The target was an HxlR family transcriptional regulator from Burkholderiaceae, possibly one domain of it.

Target sequence: MTDAIELAVAPFASSRQSCSMEQYVKVLSGAWTLRIFWVLLGGGACRFAEIARTIGDVSPKVLTSQLRVLERGGFIERRVIRAKTPHVEYKLTERGLAIESVFRAMEKVAEDLFPTTGKAE

Starting nanobody (VHH), numbered sequentially along the chain: QVQLQESGGGLVQPGGSLRLSCAASGLPTFGYVASWYRQAPGKERELVATTYGNGGNTQYADSVKGRFTISRDNAKNTVSLQMNSLKPEDTAVYYCNLEIFGPSWRGNYWGQGTQVTVSS

Backbone model:
């Protein structure tokens, strides 16, 4: 009986342990997620400073937190590059690249709902 | 200021090949997403191919898979479309598109288009 109405009327947590859609929404709700995605989509493997510079107006603390969220979700990978001076780079994983179509669909709807009036001039 | 110039269009027989080129100037020192679109008379503009800045990632419309190859030369800021085994239905104006994201480089940029005509 509870199974038939599990989602609507059961106040107990049938823990909805993040269905796939809810996990996507949580990742997408990050304040800088779209900007990080576009920077990495266009730039490939990028250092922290390159991402920060391209986005603009983001604090290092916030960017670090957002990159960690995306890394834990498997959308980006963080790599330590062994070189004369070691450094860290970030890039989209195949899972991260798969989000492009979602972002494009959302962008199309968003432009219809929230026209960018200042952009045209 | 970002400017795009396409070249390489022309008239070719069915089965022939063409290589389109898109030269970009005024780009930031950072990456972009590049695409080729085409528009046949009386039809909507359609995506043909996309290349991403992270090395070798590409996407193609089903109608051109196996025949067209998109590539980019980041040192020259040039995006190319090698078109092989051309068919009459590939006849269209082809447009280069760059997407740049960042405070100083927001939006999509388009070239003026180059005509490709496939006819015997």

All structures and binding outcomes here were computed, not measured.

## Candidate 1: Y52->S

Y52, in the nanobody's CDR2, was changed to a small polar serine. The starting design had no reliable placement on the target, so the tyrosine had no known partners. Predicted binding was weaker. The serine variant could not be placed either, leaving no contacts to explain the drop.

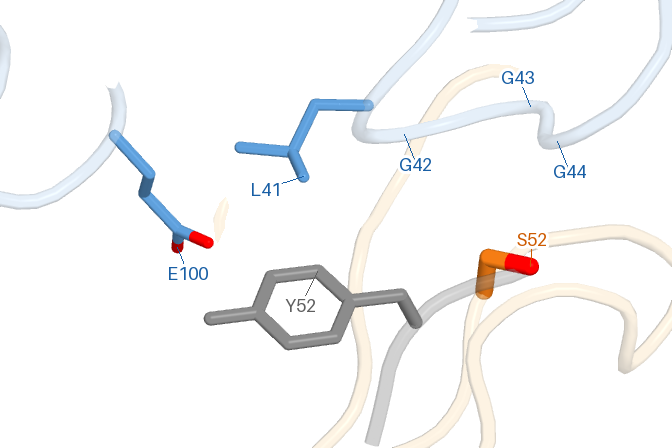
Y52->S near target L41, G42, G43 and E100, with the old side chain gray, the new one orange and target residues blue. Only one of the repeated predictions is pictured each time, with dashes for its possible hydrogen bonds; only those that persist from model to model count as bonds in the text.

## Candidate 2: Y52->L

The same tyrosine in the starting design became leucine, which is hydrophobic but has no ring or hydroxyl. This also weakened predicted binding, and the pose stayed uncertain.

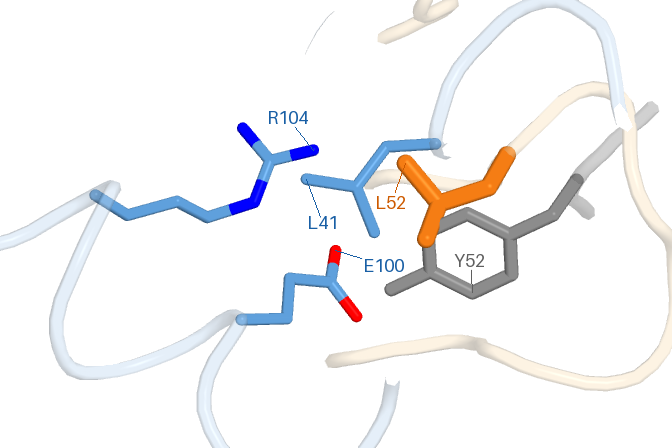
Y52->L with target L41, E100 and R104.

## Candidate 3: F101->S/G107->L

In CDR3, F101 lost its ring and flexible G107 gained a branched side chain. Neither had established contacts. The pair gave weaker predicted binding, with no trustworthy pose and no way to separate the two effects.

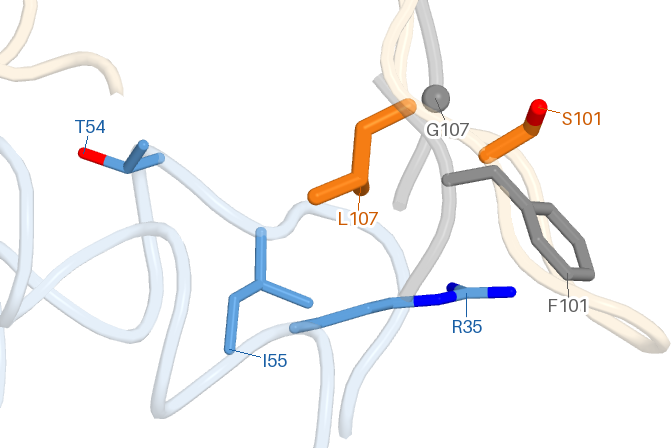
F101->S/G107->L with target R35, T54 and I55, the old binder laid onto the new pose.

## Candidate 4: F30->L/G102->K

F30 in CDR1 became a smaller leucine, and G102 in CDR3 a positively charged lysine. The partners of both old residues were unknown. Binding was predicted to be weaker, and the model still could not settle on an interface.

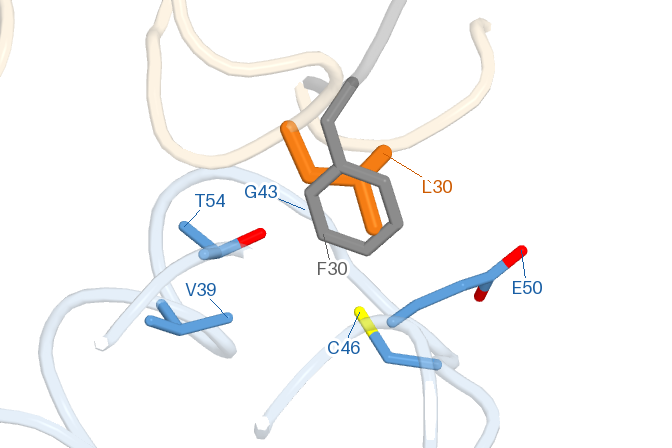
F30->L with target V39, G43, C46, E50 and T54.

## Candidate 5: F101->Y/R106->Y

Tyrosines replaced CDR3 residues F101 and R106, neither yet assigned a contact, adding a hydroxyl at one site and removing a charge at the other. Predicted binding fell below that of the start. The placement remained too doubtful to suggest why.

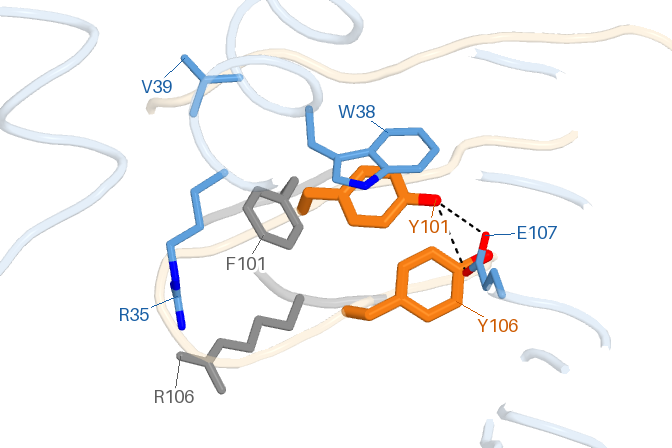
F101->Y/R106->Y with target R35, W38, V39 and E107.

## Candidate 6: Y32->I/G53->A

Y32 in CDR1 became isoleucine, and G53 in CDR2 gained a methyl group. What either had touched was unknown. The result was weaker predicted binding, again without a dependable pose.

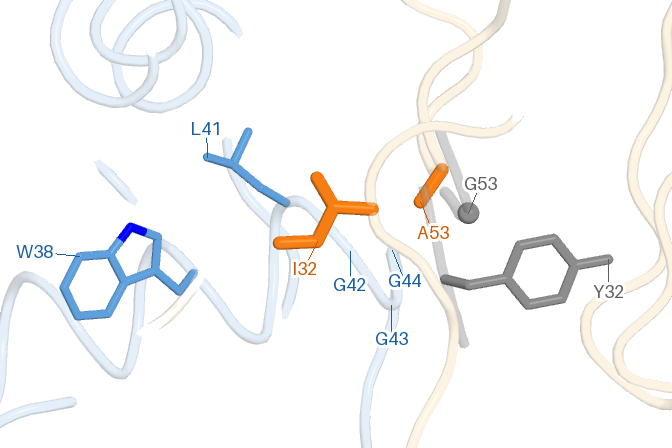
Y32->I/G53->A with target W38, L41, G42, G43 and G44.

## Candidate 7: F30->L/P103->R

The CDR1 leucine was now paired with an arginine in place of rigid P103 in CDR3. Neither old residue had a defined partner. Predicted binding weakened, and no credible interface emerged to explain it.

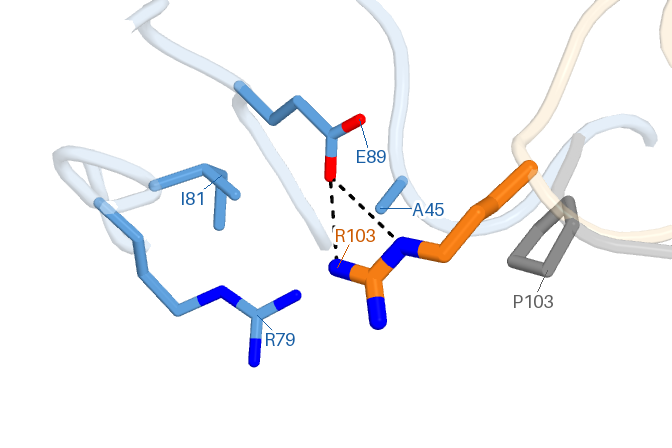
P103->R with target A45, R79, I81 and E89, the old binder laid onto the new pose.

## Candidate 8: G31->F

G31 in CDR1, with no known contacts, received a large aromatic side chain. This candidate had weaker predicted binding and an unresolved pose, so the starting sequence remained the best design so far.

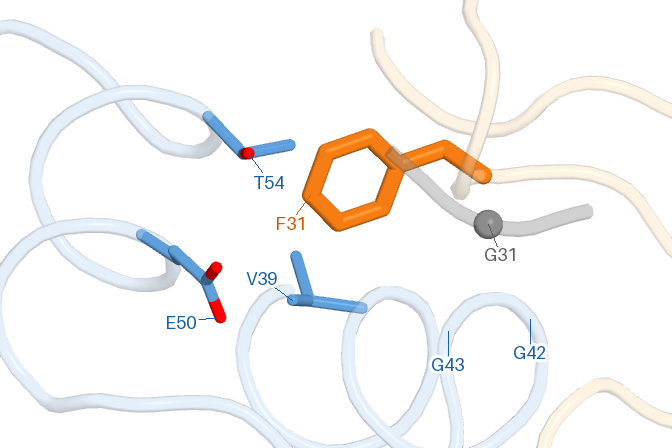
G31->F with target V39, G42, G43, E50 and T54.

## Candidate 9: N54->R

N54 in CDR2, also without known partners, became a long, positively charged arginine. Predicted binding was stronger, and the nanobody now took up a defined position.

R54 formed a salt bridge with target E50, hydrogen bonded to the backbone of target G43 and A45, and lay against G43. Arginine can pair with an acid while donating hydrogen bonds to exposed carbonyls, which probably suited this glycine-rich stretch at the end of a helix. The change was kept.

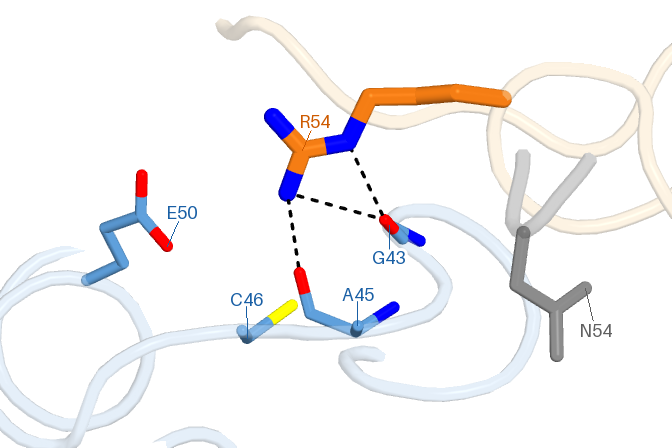
N54->R with target G43, A45, C46 and E50, the old binder laid onto the new pose.

## Candidate 10: F30->N/G53->Y

In the best design so far, F30 rested against target G43, C46 and E50, while G53 made a backbone-to-backbone hydrogen bond with target L41. They became asparagine and tyrosine, respectively. Predicted binding was far weaker, and the defined pose disappeared. A bulky ring at position 53 may have kept the backbones apart, but this pair alone could not show which change was responsible.

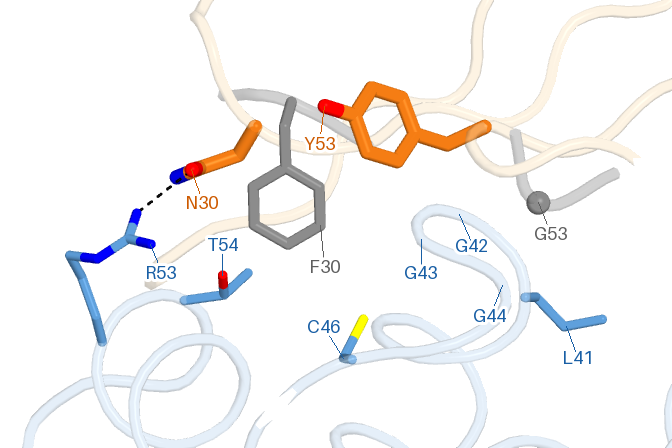
F30->N/G53->Y with target L41, G42, G43, G44, C46, R53 and T54.

## Candidate 11: Y52->R

Y52, which touched target L41 and E100 and hydrogen bonded to the latter, became arginine. Predicted binding was essentially unchanged. R52 kept the L41 contact and made a salt bridge with E100, apparently an even trade for the tyrosine's packing and hydrogen bond. The change was not carried forward.

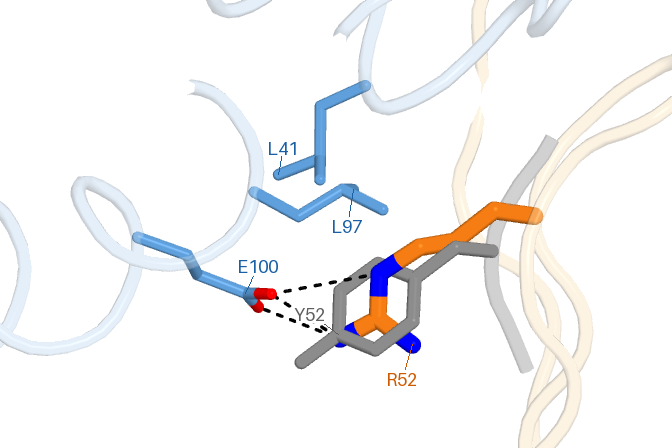
Y52->R with target L41, L97 and E100.

## Candidate 12: F30->N

This time the CDR1 asparagine was tried alone, removing the ring that lay against target G43, C46 and E50. Predicted binding became stronger, and the change was kept.

N30 made no persistent target contact, and R54 lost its hydrogen bond to target A45, so the contacts did not explain the gain. The result did point to G53->Y as the damaging change in candidate 10.

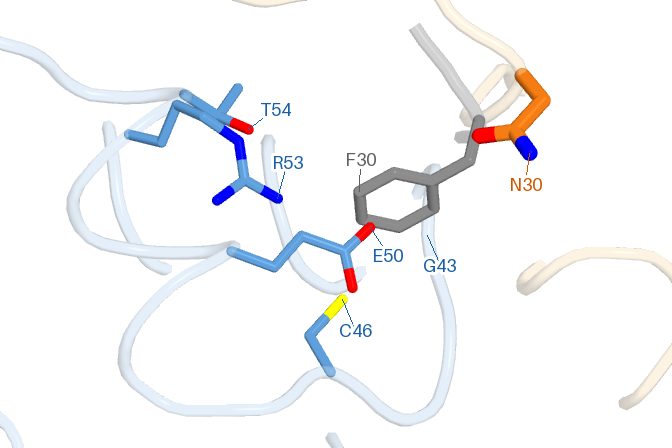
F30->N with target G43, C46, E50, R53 and T54.

## Candidate 13: G31->N/G107->T

G31 in CDR1, which only grazed target G42 and G43, became asparagine. G107 in CDR3, which had no lasting contact, became threonine. Together they strengthened predicted binding, and both were retained.

N31 hydrogen bonded to the backbone of target V39 and G43 and sat against G42, while T107 found no steady partner. Binder G53 and R54 each gained a backbone hydrogen bond with target G42, and F101 reached target V39. In exchange, binder Y32 lost its backbone bond to G42, Y52 its packing against target E100, and N57 its contact with target L97. A small amide bonding to exposed backbone was a plausible source of the gain, though neither change was tested alone.

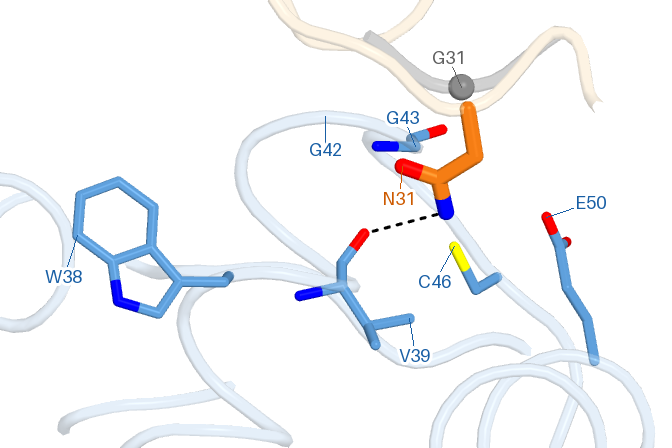
G31->N with target W38, V39, G42, G43, C46 and E50.

## Candidate 14: G53->N

G53, whose backbone now hydrogen bonded to that of target L41 and G42, became asparagine. Predicted binding was much weaker.

N53 merely leaned on target G43. Neighboring R54 lost its backbone bond to G42 and its hydrogen bond and packing with G43. A restored bond from binder Y32 to G42 and a new salt bridge from R54 to target E89 did not compensate. As with tyrosine, a side chain here seemed to disrupt a close backbone approach that glycine allowed, so G53 stayed.

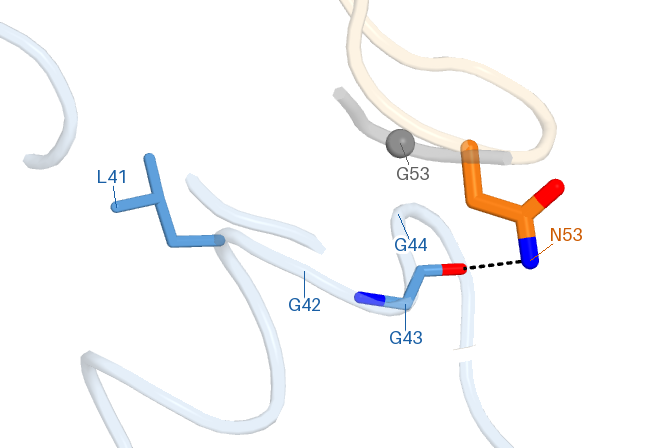
G53->N with target L41, G42, G43 and G44.

## Candidate 15: E99->Q

E99 in CDR3 formed a salt bridge with target R104. Glutamine preserved its shape but removed the charge. Predicted binding weakened, and the change was dropped.

Q99 touched target W38 and hydrogen bonded to target E107, while binder F101 lost contact with target T54. Binder R106 also no longer sat near the like-charged target R104. The salt bridge was probably worth more than that relief and the new neutral contacts.

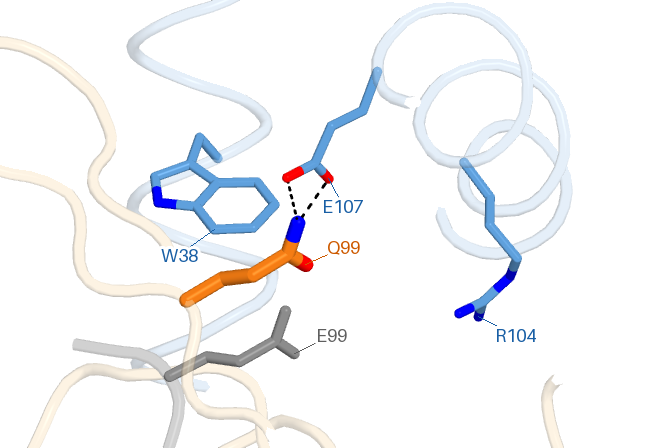
E99->Q with target W38, R104 and E107.

## Candidate 16: Y52->K/F101->M

Y52 in CDR2, by now lying against target L41 and L97, became lysine. F101 in CDR3, nestled against target R35, W38, V39 and T54, became methionine. The combination gave stronger predicted binding and became the best design so far.

K52 kept the L41 contact and formed a salt bridge with E100, while M101 retained R35, W38 and T54 but not V39. Binder N31 gained a hydrogen bond to target E50, and the backbone of binder S104 gained one to target R35. Flexible methionine may have let CDR3 settle better. Lysine complemented the acid, but arginine had made the same bridge without benefit in an earlier background, so neither change could take the credit alone.

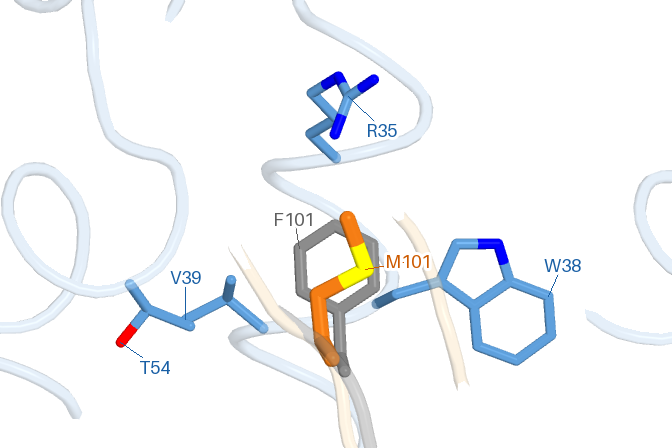
F101->M with target R35, W38, V39 and T54.

## Candidate 17: R54->N

R54 was returned to the original asparagine. The arginine had bridged to target E50, bonded backbone to backbone with target G42, and both touched and hydrogen bonded to target G43. The reversal made predicted binding weaker.

N54 kept the G42 bond and G43 packing but lost the salt bridge and the G43 hydrogen bond. Binder N31 lost its contacts with G42 and E50, and G53 its bond to G42, although N31 gained packing with target V39 and K52 with target E100. Arginine's reach and charge appeared to support the surrounding network, and it was retained.

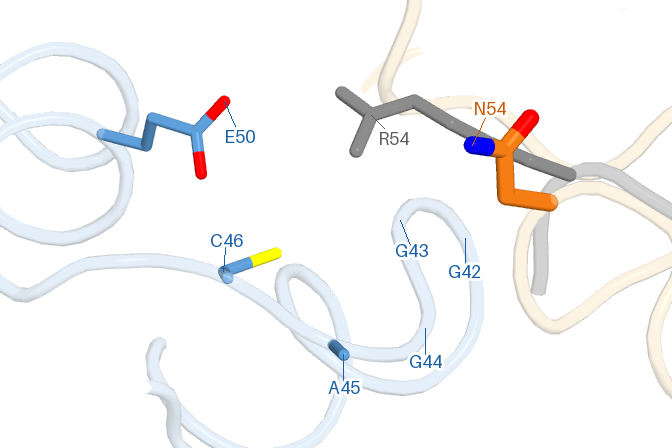
R54->N with target G42, G43, G44, A45, C46 and E50.

## Candidate 18: T107->I

T107 in CDR3, which just brushed target A120, became the more hydrophobic isoleucine. Predicted binding stayed about level. I107 had no consistent partner, binder M101 lost contact with target W38, and binder P103 lost its backbone hydrogen bond to target R35. The position seemed peripheral, and threonine was kept.

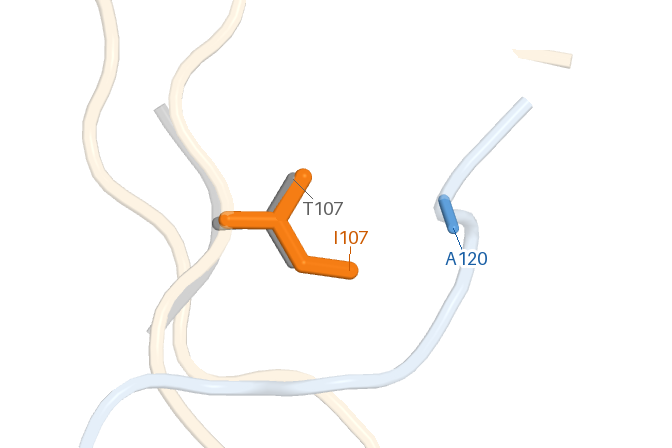
T107->I with target A120.

## What the predictions favor

Candidate 16 was the best overall, carrying F30->N/G31->N/Y52->K/N54->R/F101->M/G107->T. Its predicted binding was far stronger than that of the start, with moderate confidence in the modeled interface.

Final sequence: QVQLQESGGGLVQPGGSLRLSCAASGLPTNNYVASWYRQAPGKERELVATTKGRGGNTQYADSVKGRFTISRDNAKNTVSLQMNSLKPEDTAVYYCNLEIMGPSWRTNYWGQGTQVTVSS

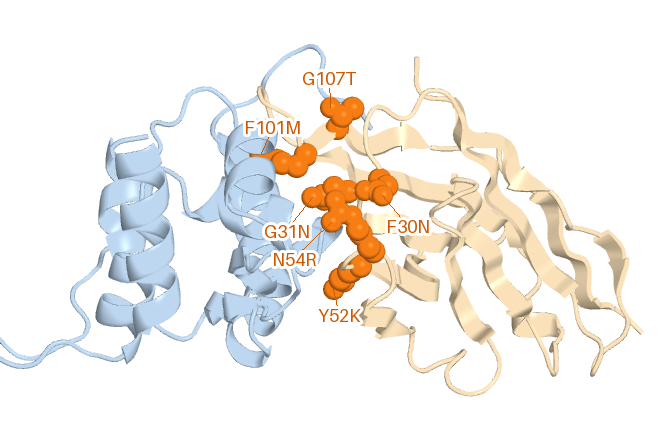
The whole final complex, with the target pale blue, the binder pale orange and side chains that differ from the start as orange spheres.

The predictions favored a binder that hydrogen bonds to the exposed backbone from target V39 to G43. That called for a small amide at binder position 31, glycine at 53, and a long positive side chain at 54 that also reached target E50. At 52, a long side chain able to lie beside binder V33 on target L41 and reach target E100 fitted well.

In CDR3, the models favored an acid at 99 facing target R104 and a hydrophobic residue such as methionine at 101 against target R35, W38 and T54. Binder W105 covered target L34, R35 and W38 and hydrogen bonded to E107, R106 formed a salt bridge with that same acid, and the backbone of P103 and S104 bonded to R35. Framework W110 touched target E121. None of these supporting residues was tested alone.

The changes to avoid, by these predictions, were adding a side chain at binder position 53 and removing the charge at 54 or 99. Position 30 did better with asparagine than with phenylalanine, and extra hydrophobicity at 107 brought no gain.